The target is a DUF4426 domain-containing protein from Pseudomonadota, possibly one domain of it: MKYLLTLLISLWVSQAQAQQSERFDQFELHYSIVYTTFLTAEIAAEFGIPRGKDKAMLTLSVRDADAGDIEGRPMAIEGKTWDLITGGDMKVKEVKEGRATYYLVPFEFLDREYRFFEFTFTPEGSEKAYKYKFQTQLWRQE

The starting design is a 64-residue minibinder: MRMSFRERLKALVEEAAGDGKYKDAWTPEEIAEALKNTLAVVDEMSDEEVEALYRYYERRLREQ

Predicted starting complex, target first:
């Protein structure tokens, strides 16, 4: 079983930048930035992810700790990304692999840019939407 | 006296930080830190990189 989720897990384990997590009531949001050059051409094509030295993606998943989620559950997501000068809506792609649901937000970036994300997410089973924001620096890949 | 591409790019960055587009989600302190970090990147760039980036943003802003 050689799916995108398996690849992401091995990248998270082997990369210097660890996956980030944040708690919102009973929900735990997990997020990470992945450069698309880390994907094989086969996997990128299978999941419709354009590869490039200037392309990355935000990965997102959420678990309900009180419900005992082992894998990410569905959620509604909307938000914006920007580089201080220009910005736009996040283009969110839902992926289901087995019982896991997670989300990919592909984006193009400029070498050495600081990039900002701000979004709301509403986990399945939640009566409220949560807000999160973060920034990261990105480098054009070789 | 002409502004260099580096001076022009820094002016764009400063204007963007002050224009308030993202104030709902970001505090003035967070915007100030973003500005400082972005200006530091511009200072690390070569003159050729600065000109290319300035022209890139000039085109992007015209298209909006």
């Amino acid at each position: 079983m050689k799916y995108l989720l398996t690849l992401l897990i091995s990248l998270w384990v082997s990369q210097a930048q660890a996956q980030q997590s944040e708690r919102f009531d009973q929900f735990e949001l997990h997020y990470s930035i992945v450069y698309t050059t880390f994907l094989t051409a086969e996997i990128a094509a299978e999941f419709g992810i354009p590869r490039g030295k200037d392309k990355a993606m935000l990965t997102l998943s959420v678990r309900d700790a009180d419900a005992g989620d082992i894998e990410g559950r569905p959620m509604a997501i909307e938000g914006k990304t920007w580089d201080l000068i220009t910005g736009g809506d996040m283009k969110v792609k839902e992926v289901k692999e087995g019982r896991a649901t997670y989300y990919l937000v592909p984006f193009e970036f400029l070498d050495r840019e600081y990039r900002f994300f701000e979004f709301t997410f509403t986990p399945e089973g939640s009566e409220k939407a949560y807000k999160y924001k973060f920034q990261t620096q990105l480098w054009r890949q070789e | 006296m002409r502004m260099s591409f580096r001076e022009r790019l820094k002016a764009l960055v400063e204007e963007a930080a002050g224009d308030g587009k993202y104030k709902d989600a970001w505090t003035p302190e967070e915007i100030a830190e973003a500005l400082k970090n972005t200006l530091a990147v511009v200072d690390e760039m070569s003159d050729e990189e600065v000109e290319a980036l300035y022209r890139y943003y000039e085109r992007r802003l015209r298209e909006q």

The target's site combines strands bearing aromatic Trp82, Tyr114 and Phe116 with loops bearing hydrophobic Leu84, Ile85 and Leu110. Its charged residues include Glu108, Asp111, Arg112, Glu118 and Lys133. Below, residues numbered 80 and above are the target's, and the rest are the binder's. All structures and effects on binding come from computation, not experiment. Each variant is made from, and compared with, the best design so far, and its mutations are kept only if it ranks higher.

What happens with leucine in place of Val13 and lysine in place of Arg60? The binder's Val13, in helix 1, rests on the target's Ile85, while Arg60, in helix 3, grazes Thr86. The variant ranks higher, and both mutations are kept. The new residues have the same partners, while Leu35 takes over from Ala17 against Leu84. The larger leucine may fit this hydrophobic loop better, though neither mutation is tested alone.

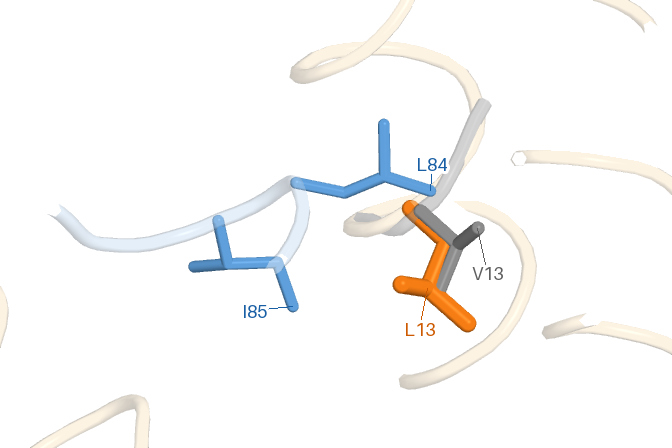
Leucine (orange) in place of Val13 (gray) is shown beside the target's Leu84 and Ile85 (blue). The close-ups each come from a single predicted structure, whose polar contacts are dashed; the text goes by what most predictions agree on, which may be fewer bonds.

What about tryptophan in place of Ala16 and tyrosine in place of Ala25? Ala16, in helix 1, touches Ile85. Ala25, in the following loop, touches Glu118 and makes a backbone hydrogen bond to Lys133. This pair ranks lower. Both rings reach additional target residues, but Ile31 leaves Trp82, Leu35 leaves Leu84, and Lys21 loses its hydrogen bond to Ile85. The added bulk may displace existing packing.

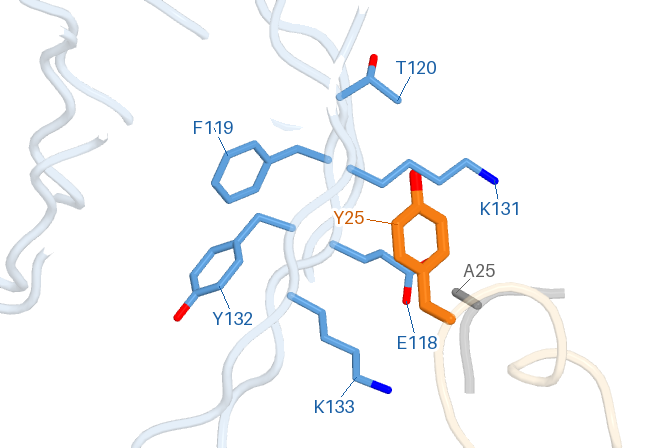
Tyrosine in place of Ala25 appears with the target's Glu118, Phe119, Lys131 and Lys133.

How does the binder fare with lysine in place of Ala25 and glutamate in place of Met45? Ala25 lies against Glu118, and Met45, in the loop after helix 2, brushes Arg112. The variant ranks far lower. Although both new charges look complementary to the target, no reliable pose emerges, so contacts cannot explain the result.

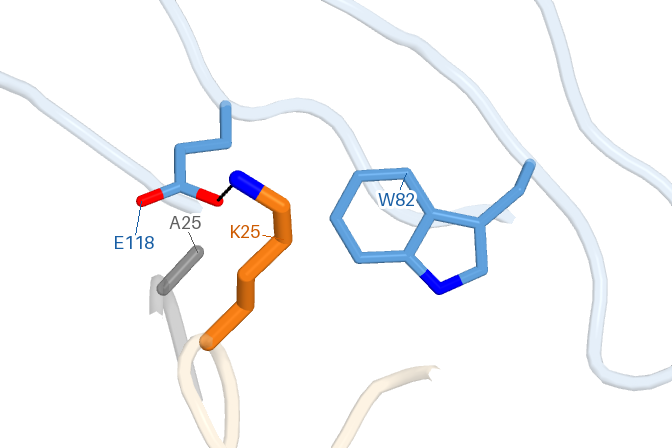
Lysine in place of Ala25 is drawn with the target's Trp82 and Glu118.

What comes of phenylalanine in place of both Tyr22 and Trp26? In the binder's loop, Tyr22 touches Trp82 and Leu84. Trp26 contacts Trp82, Phe116, Lys133 and Phe134 and hydrogen-bonds to Glu118. The result ranks far lower. Both new rings still pack against the target, but Phe26 loses Trp82 and Glu118. Phenylalanine lacks tryptophan's hydrogen-bond donor, which may contribute.

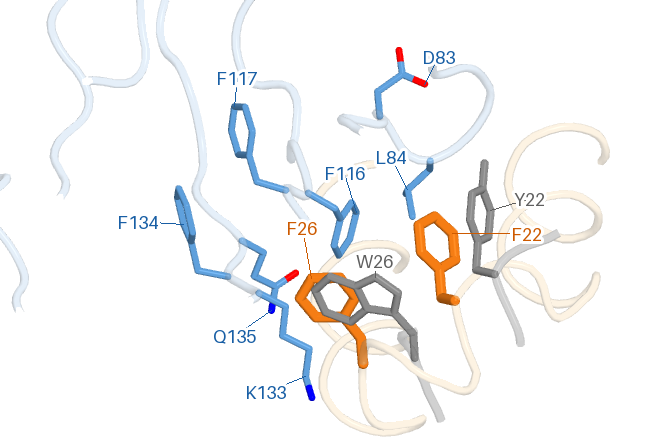
Phenylalanines in place of Tyr22 and Trp26 appear with the target's Leu84, Phe116 and Lys133.

And asparagine in place of Tyr22, with tyrosine in place of Met45? Tyr22 leans on Trp82 and Leu84, while Met45 hardly reaches Arg112. This variant ranks lower. Asn22 makes a backbone hydrogen bond to Trp82, and Tyr45 meets Arg112 and bonds to Asp111's backbone. These gains may not repay the loss of ring packing at position 22.

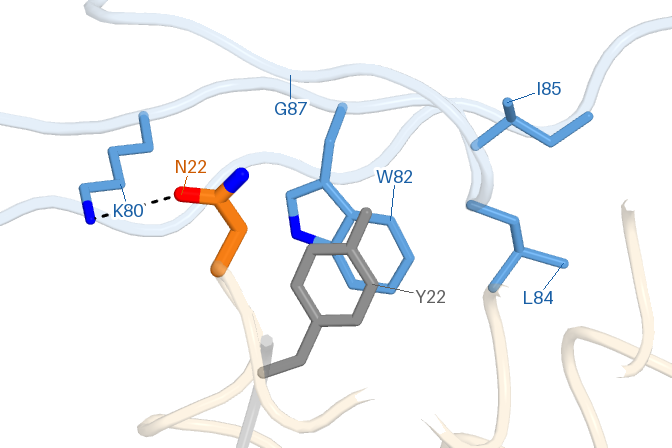
Asparagine in place of Tyr22 is shown with the target's Lys80, Trp82 and Leu84.

What do tyrosine in place of Lys23 and glutamate in place of Asn37 do? The loop residue Lys23 has no steady partner, and Asn37, in helix 2, touches Tyr114. Together they rank lower. The binder adopts a different pose, with Tyr23 against Ile85 through Gly87 and Glu37 salt-bridged to Lys133, making either mutation hard to judge.

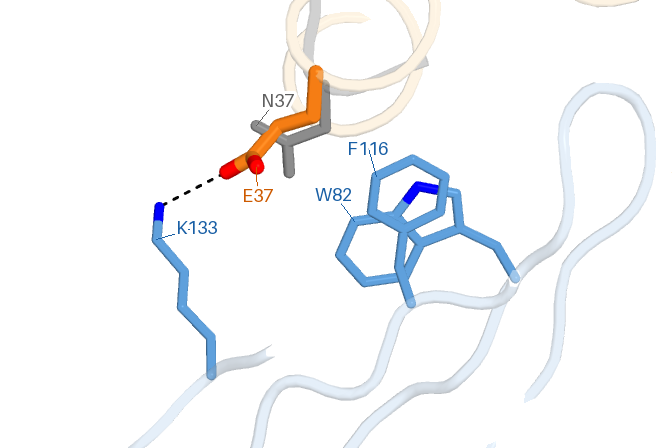
Glutamate in place of Asn37 appears with the target's Trp82, Phe116 and Lys133, the old binder overlaid on the new pose.

What does phenylalanine in place of Trp26 do alone? Trp26 sits among Trp82, Phe116, Lys133 and Phe134, hydrogen-bonded to Glu118. The variant ranks far lower. Phe26 keeps those neighbors except Glu118, and Val41 slips off Tyr114. Tryptophan's larger ring and its NH group probably both matter.

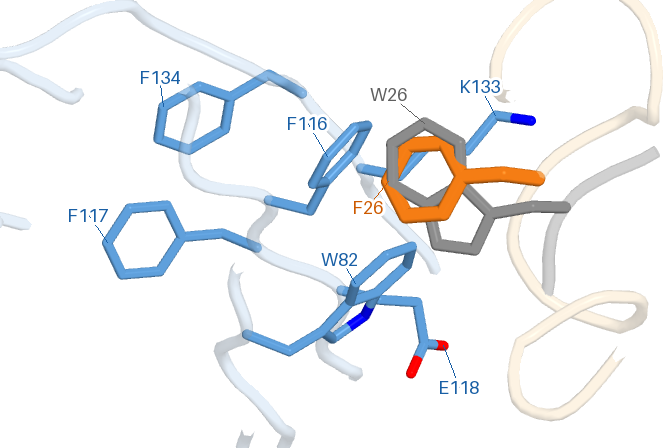
Phenylalanine in place of Trp26 is drawn with the target's Trp82, Phe116 and Glu118.

How about leucine in place of Gly20 and alanine in place of Leu53? Gly20, in the loop, makes no lasting contact, while Leu53, in helix 3, rests on Leu110. This variant ranks higher, and both mutations carry forward. Leu20 has no steady partner and Ala53 only skims Leu110, but Tyr22 gains Lys80, Gly87 and a backbone hydrogen bond to Trp82. The benefit may be indirect, through a reseated loop.

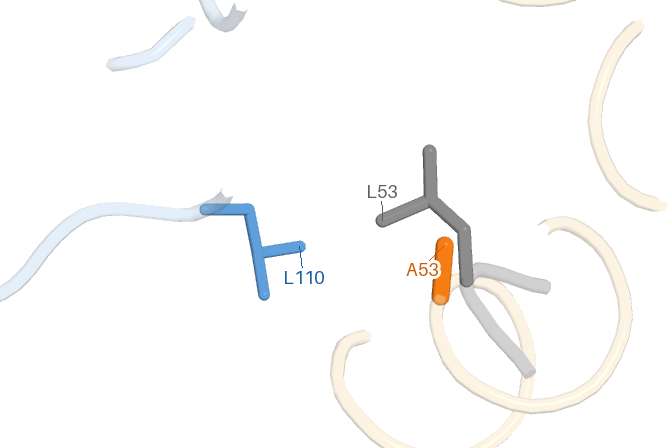
Alanine in place of Leu53 is shown beside the target's Leu110.

What follows from methionine in place of Leu13 and phenylalanine in place of Trp26? Leu13 now touches Leu84 and Ile85, and Trp26 still bonds to Glu118 beside the target's aromatic residues. The pair ranks far lower. Met13 loses Leu84, and Phe26 loses Phe134 and the hydrogen bond, suggesting a poorer fit on both the target's loop and its strands.

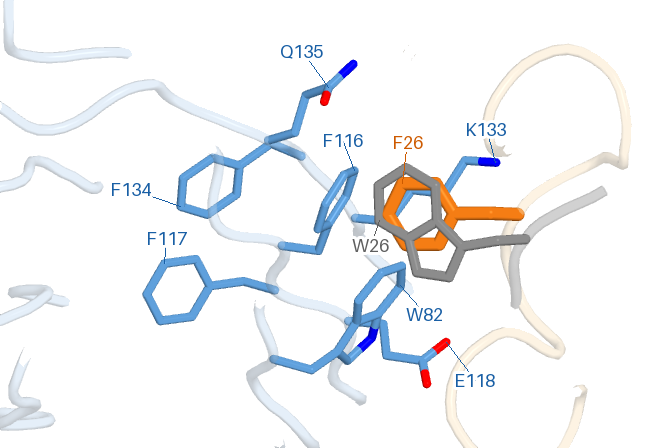
Phenylalanine in place of Trp26 appears with the target's Phe116, Glu118 and Phe134.

How does phenylalanine in place of Trp26 fare alone, with Leu20 and Ala53 present? Trp26 contacts Trp82, Phe116, Lys133, Phe134 and Glu118. The variant ranks lower. Phe134 and the Glu118 bond are again lost. The drop is milder than when Met13 is also present, suggesting that methionine carries its own cost.

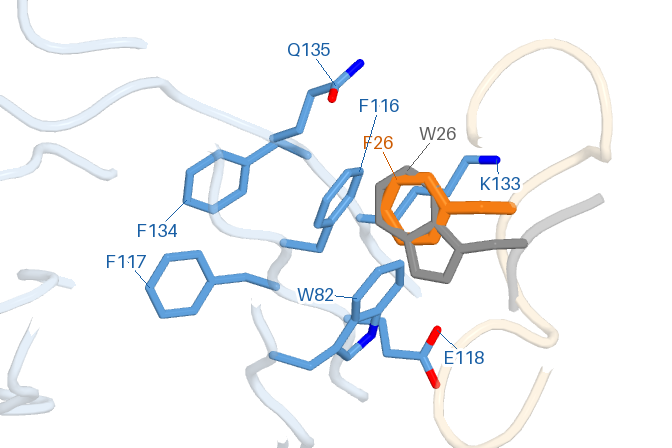
Phenylalanine in place of Trp26 is shown with the target's Trp82, Glu118 and Phe134.

What about alanine in place of Leu12 and glutamate in place of Tyr22? Leu12, in helix 1, touches Ile85, and Tyr22 lies against Lys80, Trp82, Gly87 and Gly88. This combination ranks lower. Ala12 scarcely reaches Ile85, and Glu22 finds no steady partner. A flexible, charged side chain is probably a poor substitute for a flat ring here.

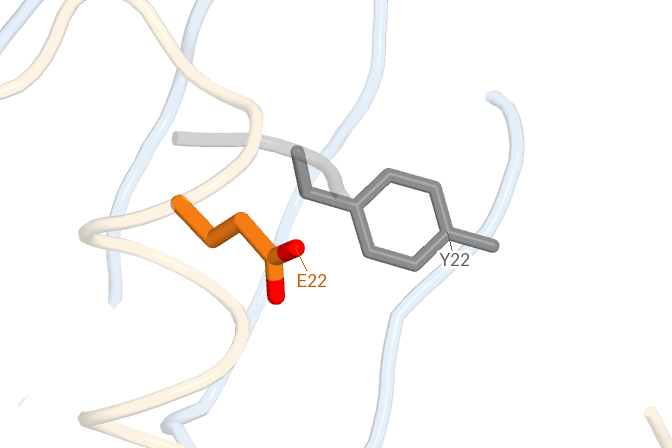
Glutamate in place of Tyr22 is shown with the old binder overlaid on the new pose.

What is the effect of glutamine in place of Glu30 and tyrosine in place of Val41? In helix 2, Glu30 forms a salt bridge with Lys133, and Val41 touches Arg112 and Tyr114. The design ranks far lower. Neutral Gln30 loses the bridge, while Tyr41 hydrogen-bonds to Asp111 but leaves Tyr114. Lost charge pairing, added bulk or both could be responsible.

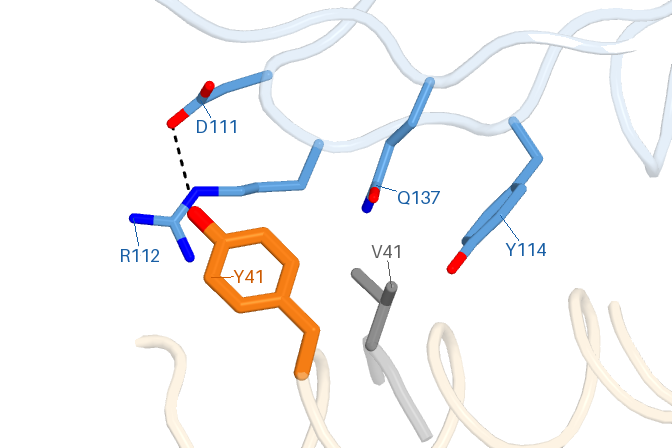
Tyrosine in place of Val41 appears with the target's Asp111, Arg112 and Tyr114.

And valine in place of Leu13, with aspartate in place of Tyr22? Leu13 spans Leu84 and Ile85, while Tyr22 rests on Trp82 and bonds to Gly87's backbone. The variant ranks far lower. Val13 reaches only Ile85, and Asp22 holds no contact. Both side chains may be too short to cover their part of the site.

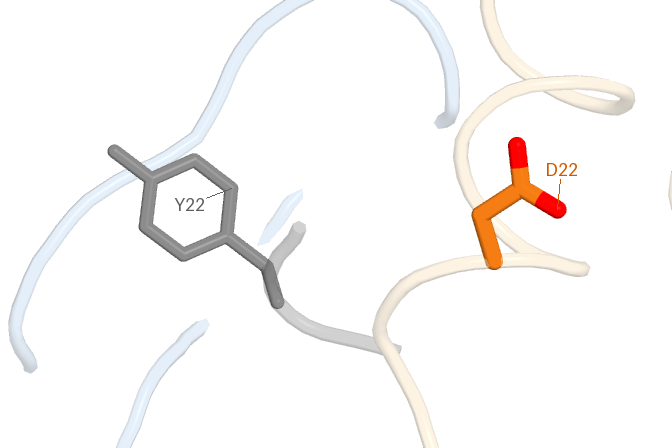
Aspartate in place of Tyr22 is drawn with the old binder laid over the new pose.

What happens with valine in place of Leu13 and leucine in place of Ala53, both starting residues? Leu13 covers Leu84 and Ile85, and Ala53 grazes Leu110. This reversal ranks far lower. Leu53 regains Leu110, but Val13 only skims its partners, and Tyr22 loses Lys80, Gly87 and its bond to Trp82. Those contacts seem to outweigh the restored packing.

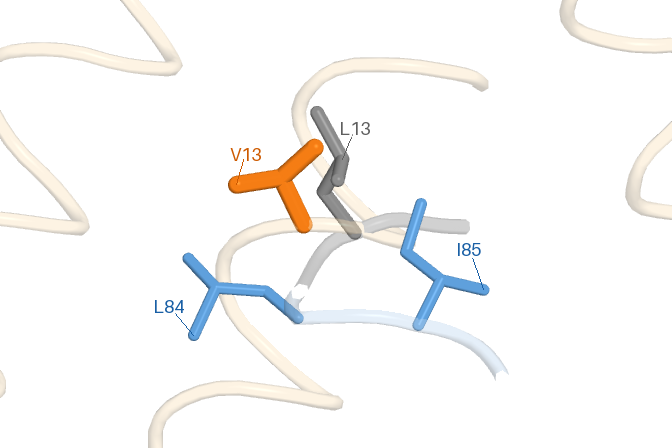
Valine in place of Leu13 appears beside the target's Leu84 and Ile85.

How do isoleucine in place of Trp26 and phenylalanine in place of Tyr56 fare? Trp26 spans the target's strands from Trp82 to Phe134, and Tyr56, in helix 3, touches Glu108 and Leu110. They rank far lower. Phe56 keeps its partners, whereas Ile26 retains only Phe116, making the missing tryptophan the likelier cause.

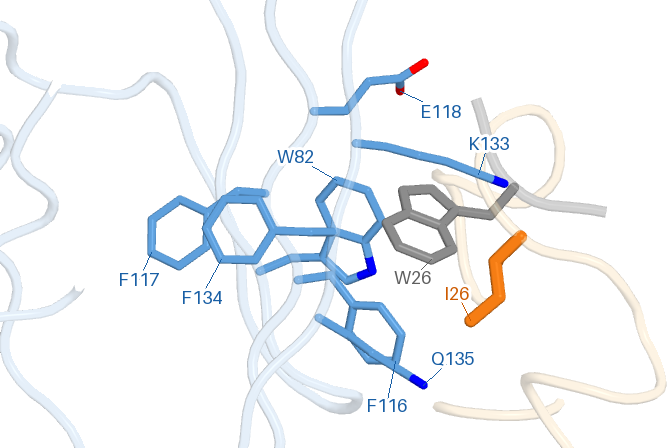
Isoleucine in place of Trp26 is shown with the target's Trp82, Phe116 and Glu118.

What comes of phenylalanine in place of Leu13 and aspartate in place of Ala16? Both old residues touch Ile85, and Leu13 also meets Leu84. The variant ranks lower. Those contacts persist, but Tyr22 loses Gly87, Gly88 and its bond to Trp82. A bulky ring, or a charge beside hydrophobic Ile85, may shift the binder's loop.

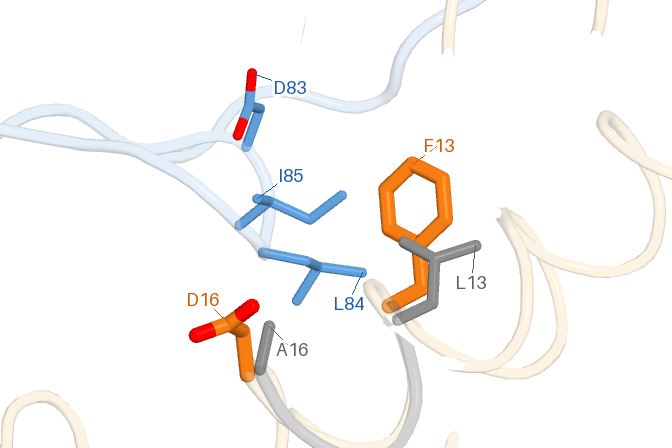
Phenylalanine in place of Leu13 and aspartate in place of Ala16 appear with the target's Asp83, Leu84 and Ile85.

What does glycine in place of Ala16 do? The alanine rests on Ile85. This variant ranks higher, and the mutation is kept. Gly16 only brushes Leu84 and Ile85, while Asp24 gains a backbone hydrogen bond to Glu118 and Thr38 meets Leu84. Removing the methyl group may let the binder settle closer, consistent with the lower ranks of variants carrying tryptophan or aspartate here.

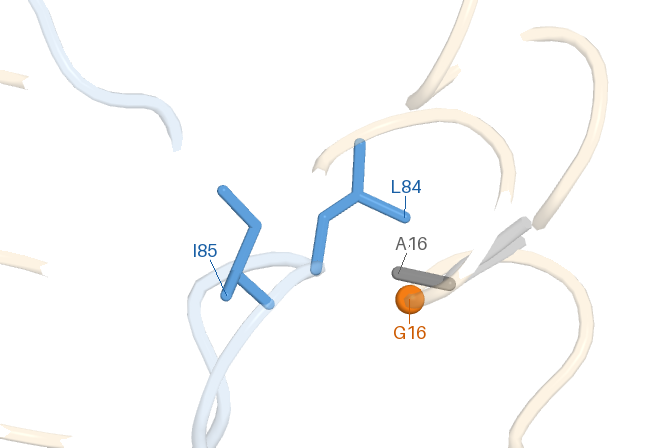
Glycine in place of Ala16 is drawn beside the target's Leu84 and Ile85.

What about asparagine in place of Tyr56 and tyrosine in place of Leu61? In helix 3, Tyr56 covers Glu108 and Leu110, and Leu61 touches Ile85 and Thr86. The pair ranks far lower. Asn56 hardly reaches Leu110, Tyr61 loses Thr86, and the backbone bonds from Asp24 and Ala25 to Glu118 disappear. Poorer helix packing may unsettle the wider interface.

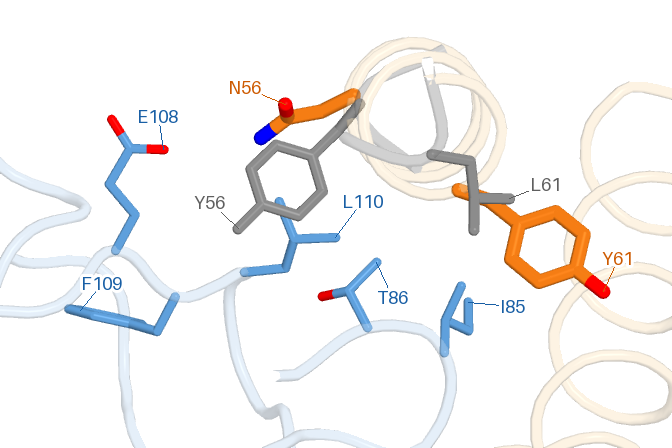
Asparagine in place of Tyr56 and tyrosine in place of Leu61 appear with the target's Ile85, Thr86, Glu108 and Leu110.

How does the binder respond to tryptophan in place of Ala34 and isoleucine in place of Glu49? Ala34, in helix 2, lies against Phe116. Glu49, in helix 3, forms a salt bridge with Arg112 near the like-charged Asp111. The variant ranks far lower. No dependable pose is predicted, so crowding at Phe116 and loss of the bridge remain conjectures.

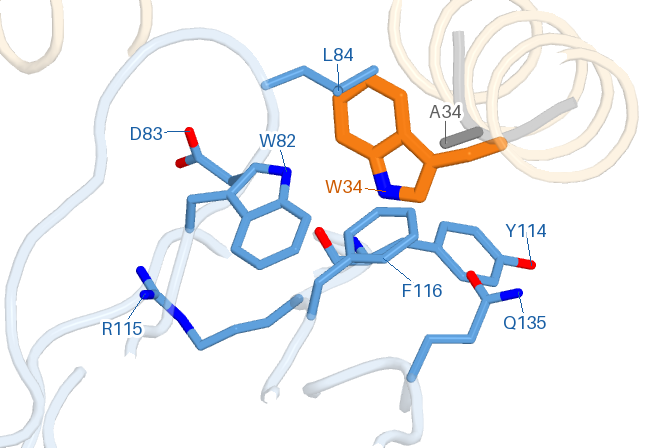
Tryptophan in place of Ala34 is shown with the target's Trp82, Leu84, Tyr114 and Phe116.

The best design overall carries Leu13, Gly16, Leu20, Ala53 and Lys60, has a confidently predicted interface, and ranks far higher than the start: MRMSFRERLKALLEEGAGDLKYKDAWTPEEIAEALKNTLAVVDEMSDEEVEAAYRYYERKLREQ

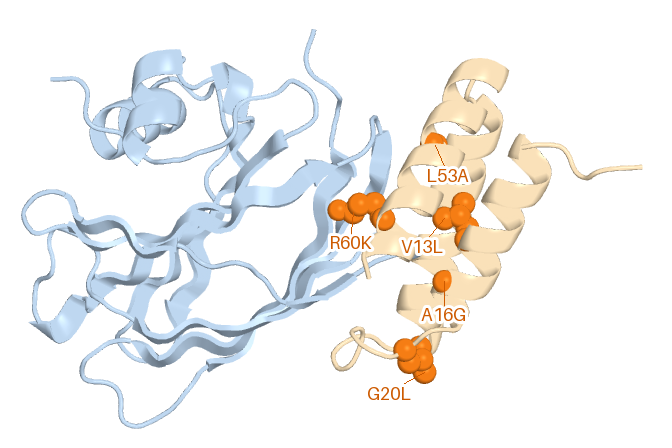
The final complex shows the target in pale blue and the binder in pale orange, with side chains that differ from the start as orange spheres.

What, then, does this target want from a binder? The predictions favor a loop with tryptophan at 26, lying against the target's aromatic strands and hydrogen-bonding to Glu118, and tyrosine at 22, against Trp82 and Gly87. Around the target's Leu84 and Ile85, they favor leucine at 13 and glycine at 16.

On the weaker evidence of paired mutations, they favor leucines at 12, 20 and 61, compact side chains at 25, 34, 41 and 53, and an aromatic ring at 56 over Leu110. The binder's Glu30, Glu49 and Lys60 supply modelled salt bridges to Lys133, Arg112 and Glu108, respectively. The predictions argue against shrinking Trp26, putting small polar or acidic residues at 22, and adding bulk where small residues already meet the target.